User: The target is Gmk, from Clostridia, and the binder is a nanobody, numbered sequentially along its chain.

Target: MDKIVCLVGESGSGKSTITELLEKEGYNYIQSYTTRKPRFEGEKGHIFIGDSNIAYINGTISKNELTSDVIAYTFFNGNHYWATKEQYQGKGISVYIIDPSGVKYLKEKVTDAETVVIYLKCDKEVRLLRMLKERDPKAVRDRLKNDREVFKIIQCDYVVDSNRKVEEILEDVKSIIGGEIFSIE

Starting binder: EVQLVESGGGLVQAGGSLRLFCAASGFTVSDMLTAWLRQAPGKRREWVAMIFPLGSTNYADSVKDRFTISRDNAKNTVSLQMNSLKPEDTAIYFCAATSLRKRPDTGKTTHWGQGTQVTVSS

Co-folded model of the target and the binder:
């Protein structure tokens, strides 16, 4: 049976870094499709589709109007983000970065794979410092403002302290995933 | 056909050492996530050590610094060196392997050996 490991965490929690390292280990990475333009050439983490997609039209997309293949959807800062069943089906163990609000919808839509939710818990001060290295102050403020609403309620199976060094965080995440792989057989 | 065969189990005194071997056929050990797990009487099966395709290793806290997982690509084996053994390490030890690579179908993902008994006497 396929498995989806969901990484949940506020901006600056290390989600993208951990996901990239897990992909190097051989895990399938579910990249969200988005209508957002890349912030720079070669930006990773999403599948950028531009303006010509039916999902983009007029911002009128709702859960009831989405195709049955959509497993996650969100609208953020004027842009659509989503994932589909074909991104995990038949691929074994997948890693997916998702918002807390998307976890419930994902669990309702995905019946042919197991889901595991890992929350990367990180202090606001640490997240702020990490984001300022890569983003301008306005973008950081927007992210922090959005995160306060999005992360009010978090349903997860595991909590990992992500204030630590990347190596320590990765070690714990890999142990959780490995434990889940071998525990149900 | 993927097969895993454990060997090296036995009776050992506390403080002693033992080395377990997992011989693999039907796949290359460096292509798989391989783990040693153990099940003590009346307890859940628990993982103790893992070795990833790129060679990194993870250990359960209970065995850290005492157990070492390693891989011999020439012999297509994974081994577990167990030092400073305690009576609490008494269990059936299993070798297991799973593919992390993308696969086109939904076939069997995890393969198990039959297990080997390790008994640590006081």
């Amino acid at each position: 049976m396929d498995k989806i490991v969901c990484l949940v965490g506020e901006s600056g929690s290390g989600k993208s870094t951990i996901t990239e390292l897990l992909e190097k280990e051989g895990y399938n990475y579910i990249q969200s499709y988005t209508t957002r333009k890349p912030r720079f050439e070669g930006e990773k983490g999403h599948i950028f589709i531009g303006d010509s997609n039916i999902a983009y039209i007029n911002g009128t997309i709702s859960k009831n109007e989405l195709t049955s293949d959509v497993i996650a959807y969100t609208f953020f800062n004027g842009n659509h983000y989503w994932a589909t069943k074909e991104q995990y089906q038949g691929k074994g163990i997948s890693v997916y970065i998702i918002d807390p609000s998307g976890v419930k919808y994902l669990k309702e839509k995905v019946t042919d794979a197991e889901t595991v939710v890992i929350y990367l818990k990180c202090d606001k001060e640490v997240r702020l410092l990490r984001m300022l290295k890569e983003r301008d102050p306005k973008a950081v403020r927007d992210r922090l403002k959005n995160d306060r609403e999005v992360f009010k309620i978090i349903q997860c199976d595991y909590v990992v302290d992500s204030n630590r060094k990347v190596e320590e965080i990765l070690e714990d995440v890999k142990s959780i995933i490995g434990g889940e792989i071998f525990s149900i057989e | 056909e993927v097969q895993l065969v454990e060997s090296g189990g036995g009776l050992v005194q506390a403080g002693g050492s033992l080395r377990l071997f997992c011989a693999a056929s039907g796949f290359t050990v460096s292509d798989m996530l391989t783990a040693w797990l153990r099940q003590a009487p009346g307890k859940r099966r628990e993982w103790v050590a893992m070795i990833f395709p790129l060679g990194s290793t993870n250990y359960a806290d209970s065995v850290k610094d005492r157990f070492t997982i390693s891989r011999d690509n020439a012999k297509n084996t994974v081994s577990l060196q167990m030092n400073s053994l305690k009576p609490e390490d008494t269990a059936i030890y299993f070798c297991a392997a799973t593919s992390l690579r993308k696969r086109p179908d939904t076939g069997k993902t995890t393969h198990w050996g039959q297990g080997t008994q390790v008994t640590v006497s006081s």

Reply: Every structure here, and every verdict on whether binding rises, falls or holds, is computed rather than measured.

User: Is T98H/D105R a gain-of-affinity pair of edits?

Reply: Yes, predicted affinity improves, and this mutant becomes the parent sequence. In CDR3, His98 rests against the target's Ile181 and Phe182 as threonine does, and its ring may cover them better. Position 105 makes no lasting contact either way. Binder Phe52 and Arg101 also gain contact with target Tyr27, and Arg101 with Asn28. Since the edits come together, neither can take sole credit.

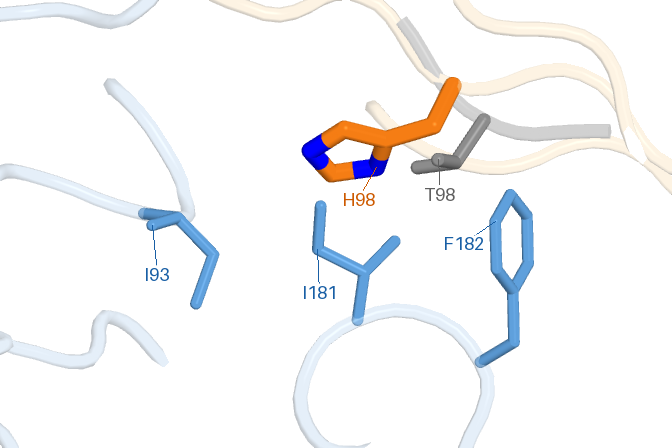
T98H beside target Ile93, Ile181 and Phe182, with the old side chain gray, the new one orange and the target's residues blue. The close-ups each come from a single predicted structure, whose polar contacts are dashed; a bond that most other predictions lack is treated as absent in the text.

User: If F52L/L100G were adopted, would it be worth keeping?

Reply: No, predicted binding declines sharply. In the parent sequence, Phe52 in CDR2 lies against target Glu25, Tyr27 and Lys174, while Leu100 in CDR3 covers Gly26 and Tyr27. The mutant cannot be placed reliably on the target. Shrinking both side chains plausibly strips away the packing around Tyr27.

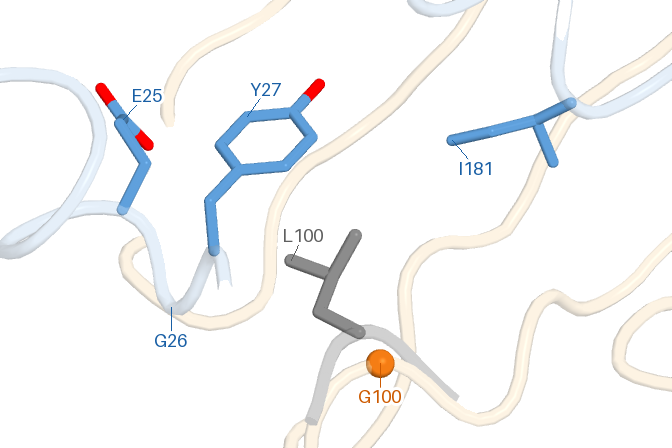
L100G near target Glu25, Gly26, Tyr27 and Ile181, with the mutant laid onto the earlier design's pose.

User: Should the L100D mutant bind worse than the parent sequence?

Reply: Yes, it is predicted to bind worse. Leucine's packing against target Gly26 and Tyr27 disappears, and Asp100 only grazes Lys91. Binder Arg101 also lets go of target Tyr27 and Asn28. A short, charged side chain that prefers water is probably a poor cover for this backbone and aromatic surface.

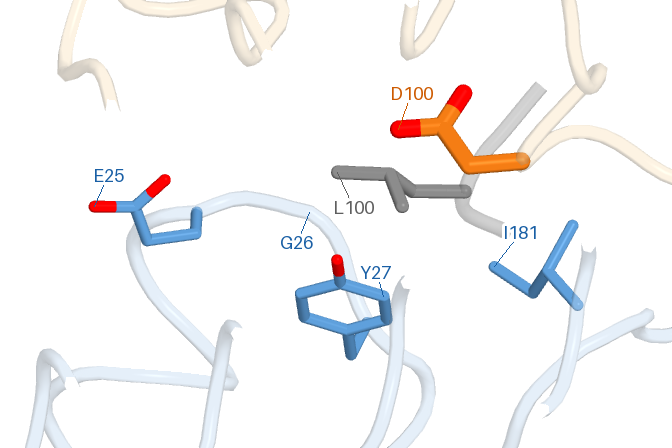
L100D with target Glu25, Gly26, Tyr27 and Ile181.

User: Does F52D render the binder less effective?

Reply: Yes, less effective in the prediction. Asp52 forms a salt bridge with target Lys174, but it gives up the ring's contact with Tyr27 and puts a negative charge near Glu25. Binder Ser56 loses its hydrogen bond to Glu25 and Arg101 loses its packing, although Leu54 now reaches that glutamate. The salt bridge apparently cannot repay the repulsion and the missing ring.

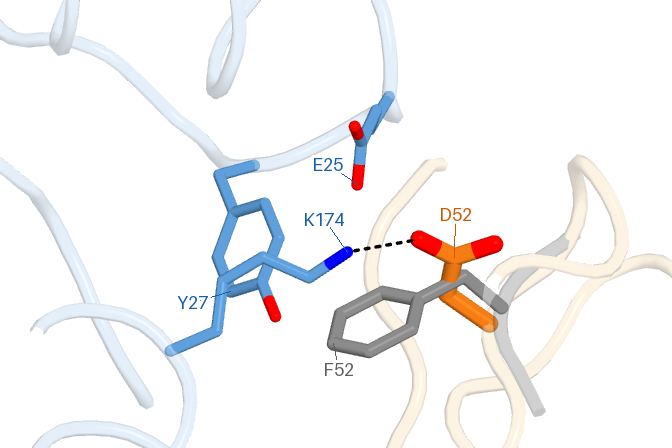
F52D among target Glu25, Tyr27 and Lys174.

User: Would swapping the parent sequence for the F52Y mutant improve our hit?

Reply: Yes, it is a predicted improvement and becomes the parent sequence. Tyr52 keeps phenylalanine's contacts with target Glu25, Tyr27 and Lys174 and adds a hydrogen bond to Tyr27. Binder Arg101 trades its packing against target Tyr27 and Asn28 for a hydrogen bond to the Gly26 backbone. A ring with a polar tip seems to suit this partly aromatic, partly charged site.

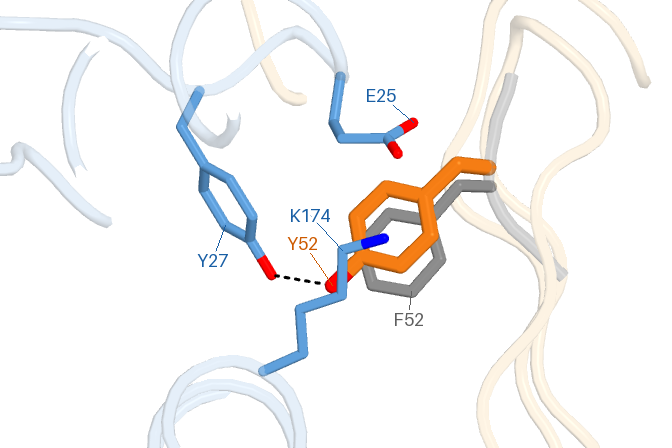
F52Y among target Glu25, Tyr27 and Lys174.

User: Is L33V a gain or a loss for binding?

Reply: A large predicted loss. This CDR1 position touches target Phe182 as either leucine or valine, so the contacts alone do not explain the drop. Possibly valine, shorter and branched nearer the backbone, fits the ring less snugly.

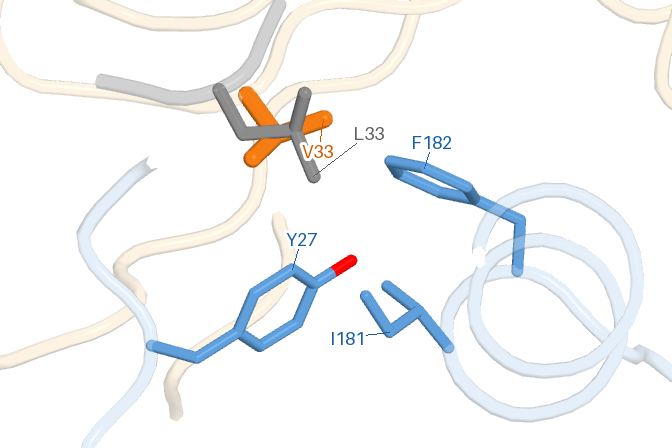
L33V beside target Tyr27, Ile181 and Phe182.

User: Does M32Y/K102A bring a gain of affinity?

Reply: No, predicted affinity is essentially unchanged, and the parent sequence stays. Position 32 in CDR1 has no steady partner as methionine or tyrosine. Lys102 in CDR3 has none either, and Ala102 merely brushes target Gly90. Binder Arg101 stops packing against target Gly26, at no evident cost.

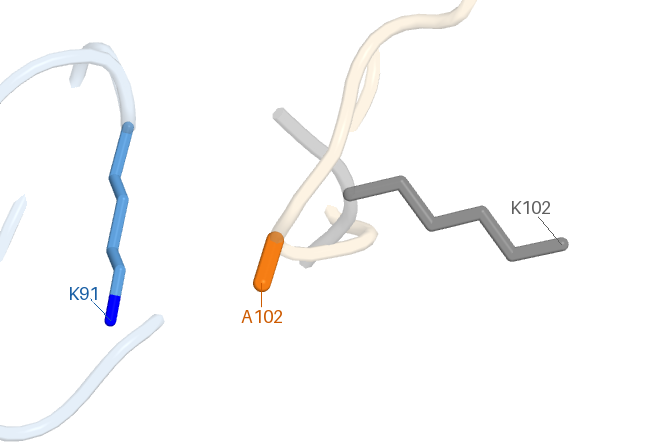
K102A near target Lys91.

User: If R105D/K108I were adopted, would it be worth keeping for binding purposes?

Reply: Not especially; computed binding barely changes, so it is not carried forward. Neither CDR3 position holds a lasting contact with the target before or after, which may be why the sizeable shift in charge matters so little.

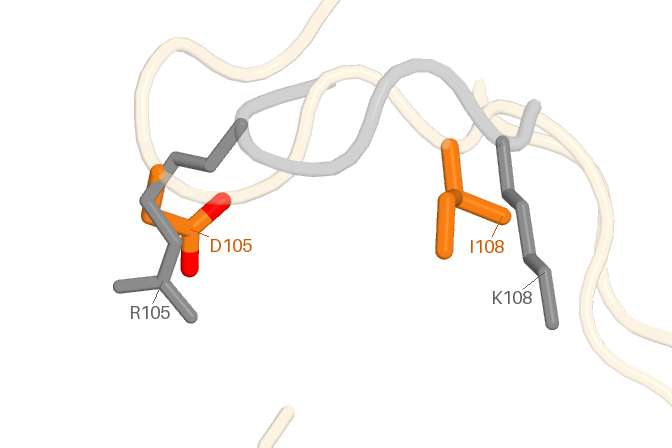
R105D and K108I, with no target residue close enough to be drawn.

User: Should the N58Y mutant bind the target worse than the parent sequence?

Reply: Yes, far worse by prediction. Asn58 in CDR2 hydrogen-bonds to target Ser175, whereas Tyr58 lies across Glu171, Lys174 and Ser175 without that bond. Its binder neighbours rearrange: Trp47 shifts from target Ser175 to Gly179, and Tyr52 and Ser56 lose their hold on Glu25. Despite some new contacts, the bulky ring probably disturbs a close polar fit against this helix.

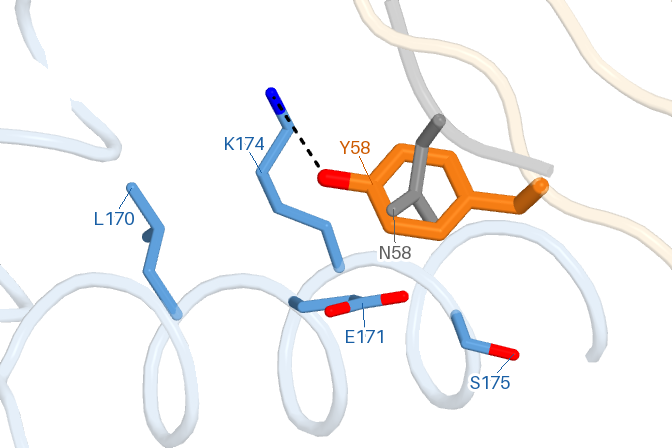
N58Y against target Leu170, Glu171, Lys174 and Ser175.

User: Does K102A alone render the binder less effective?

Reply: No, it is modelled as about equally effective, and the parent sequence stands. Ala102 settles against target Lys91, where the binder's lysine has no stable contact, but neighbouring Arg101 loses its hydrogen bond and packing with target Gly26. The gain and the loss may cancel.

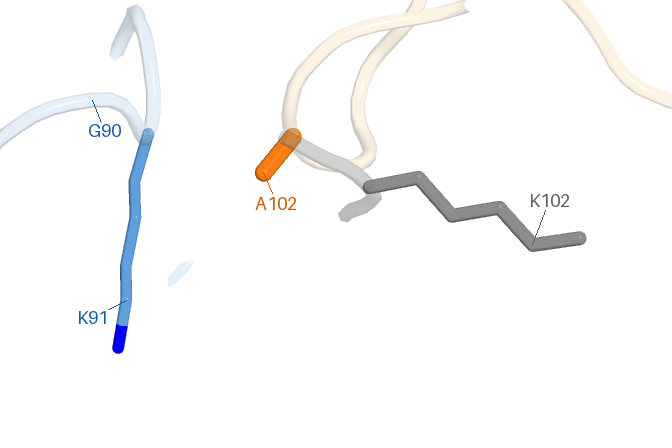
K102A beside target Gly90 and Lys91.

User: Would swapping the parent sequence for S56E/L100S improve our hit?

Reply: No, it is a major predicted setback, with no trustworthy bound arrangement. Ser56 in CDR2 hydrogen-bonds to target Glu25, so a glutamate there might repel its former partner. Serine at 100 likely offers too little surface to replace leucine over target Gly26 and Tyr27. Either edit, or both, could be responsible.

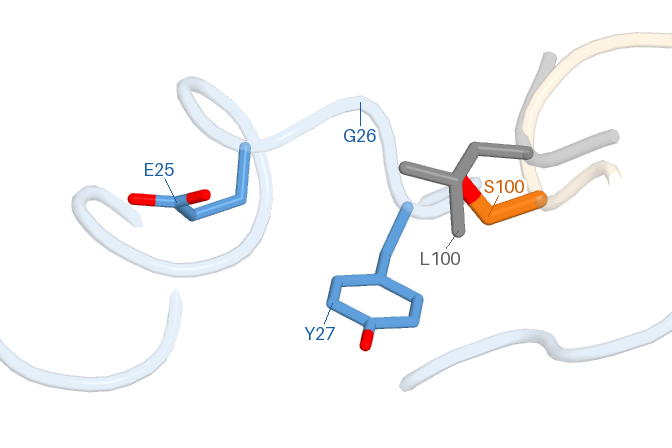
L100S with target Glu25, Gly26 and Tyr27.

User: Is M50D/L100H a gain or a loss, in your view?

Reply: Seemingly a heavy loss, and the prediction settles on no dependable complex. Met50 in CDR2 normally contacts target Gly178 and Phe182, a nonpolar setting where a charge should be costly to bury. Histidine also puts a more polar residue where leucine meets target Gly26 and Tyr27. Their effects cannot be separated here.

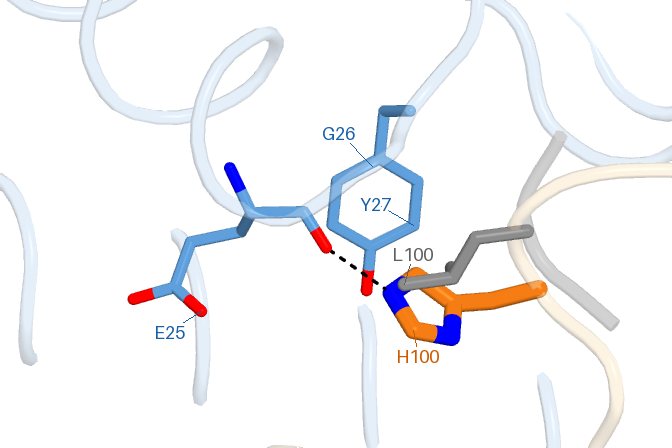
L100H with target Glu25, Gly26 and Tyr27.

User: Is L100P/R103D/T109V a gain-of-affinity combination?

Reply: No, it greatly reduces predicted affinity. Within CDR3, Pro100 still meets target Gly26 and Tyr27, Asp103 loses arginine's faint touch on Gln89 and Gly90, and Val109 newly skims Gly92. Binder Tyr52 exchanges its hydrogen bond to target Tyr27 for one to the Lys174 backbone. These modest shifts hardly account for so large a drop, though proline may constrain the loop unfavorably.

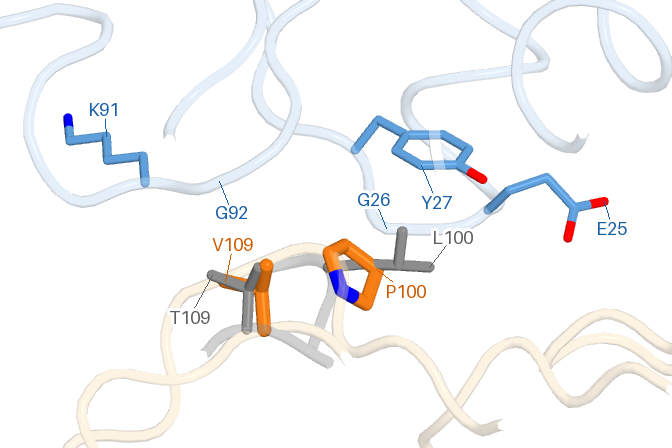
L100P and T109V with target Glu25, Gly26, Tyr27, Lys91 and Gly92.

User: Would N58D/H98R/L100I be worth keeping?

Reply: No, computed binding declines steeply. Asp58 still hydrogen-bonds to target Ser175 but brings a negative charge close to Glu171. Arg98 retains contact with target Ile181 and Phe182 and bonds to the Met1 backbone, while Ile100 keeps Gly26 and Tyr27 and adds Ile93. Repulsion at 58 is a plausible cause, but the other edits may fit poorly despite their extra contacts.

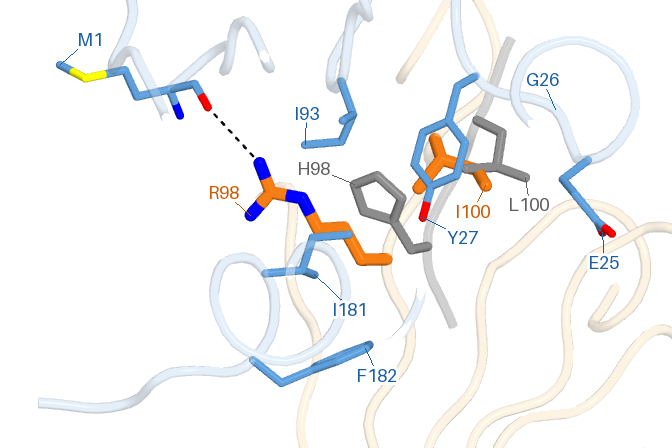
L100I and H98R with target Met1, Glu25, Gly26, Tyr27, Ile93, Ile181 and Phe182.

User: Should K102A/R105D/K108I bind worse than the parent sequence?

Reply: No, it is expected to bind better, and it becomes the parent sequence. Ile108 lies against the target's loop at Lys91 and Gly92, where Lys108 has no steady contact. Ala102 lightly touches target Gly90, position 105 stays free, and binder Arg101 loses its contacts with target Gly26. Neither K102A nor R105D/K108I helps separately, so the benefit appears to need the combination. Perhaps shedding positive charge across CDR3 lets isoleucine approach the target's lysine.

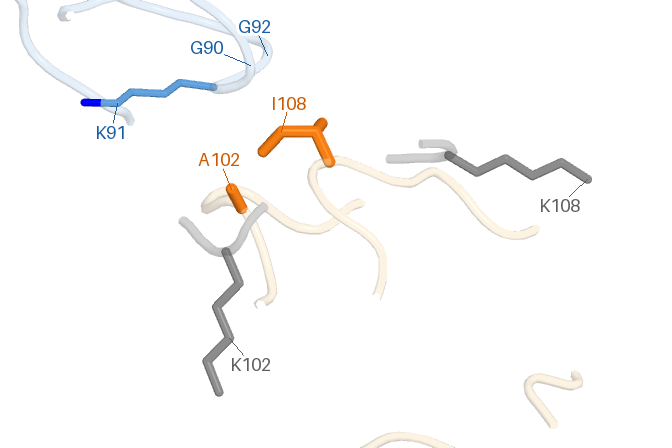
K108I and K102A near target Gly90, Lys91 and Gly92, with the old binder laid onto the new pose.

User: Does P53L/L54Q/I108L render the binder less effective?

Reply: Yes, much less effective as modelled. In CDR2, Leu53 grazes target Glu25 just as proline does, and Gln54 turns a faint contact with Lys24 into a backbone hydrogen bond. Leu108 keeps isoleucine's partners, while binder Asn58 stops packing against target Lys174. The contacts explain little; Pro53 may help hold CDR2 in shape, but no mutant isolates it.

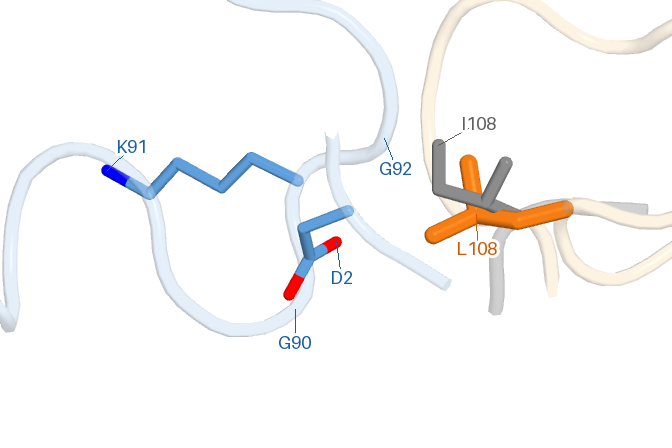
I108L with target Asp2, Gly90, Lys91 and Gly92.

User: Would swapping the parent sequence for L33I/N58D improve our hit?

Reply: No, it is a severe predicted setback, and the mutant finds no reliable placement. Leu33 normally sits against target Phe182, while Asn58 touches Lys174 and hydrogen-bonds to Ser175 and the Glu171 backbone. Isoleucine branches near the backbone, as the unfavorable valine does, and aspartate may repel Glu171, so both edits are suspect.

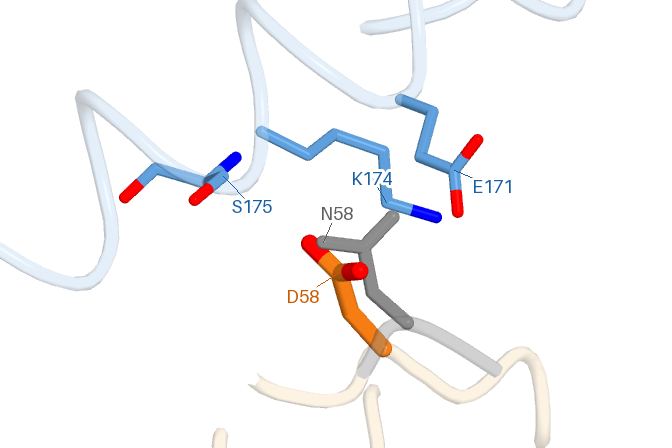
N58D beside target Glu171, Lys174 and Ser175.

User: Which design comes out best, and what does this target want from a binder?

Reply: The best carries F52Y/T98H/K102A/K108I, with position 105 back at its original aspartate, and is predicted to bind far better than the start.

Its sequence: EVQLVESGGGLVQAGGSLRLFCAASGFTVSDMLTAWLRQAPGKRREWVAMIYPLGSTNYADSVKDRFTISRDNAKNTVSLQMNSLKPEDTAIYFCAAHSLRARPDTGITTHWGQGTQVTVSS

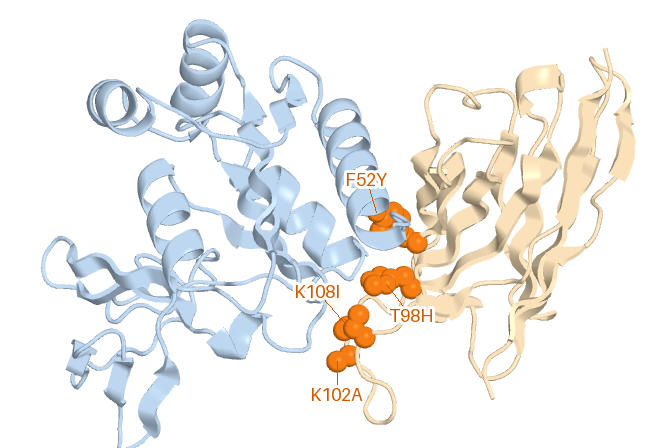
The whole final complex, with the target pale blue, the binder pale orange and the side chains that differ from the start as orange spheres.

The predictions favor a largely nonpolar pocket around target Phe182, built from binder Leu33, Ala35, Leu37, Met50, Ala96, His98, Thr110 and Trp112. Shape seems to matter there, since even valine in place of Leu33 is costly. Around target Tyr27, they favor a hydrogen-bonding aromatic, tyrosine, at binder position 52 and leucine at 100. Every mutant replacing Leu100 fares worse, although only aspartate is tested alone.

Along the target helix bearing Glu171 and Ser175, they favor the binder's compact, neutral Asn58, supported by Trp47 and a salt bridge from Lys64, while Ser56 links target Glu25 and Lys174. Beside the target's Gly90 to Gly92 loop, they favor uncharged Ala102 and Ile108 in combination with Asp105.

They disfavor a bulky ring at 58, aspartate at 52 or 100, and probably acidic residues at 50, 56 and 58, which appear only alongside other edits. An added contact or salt bridge is no guarantee of better predicted binding when it costs existing packing or brings like charges together.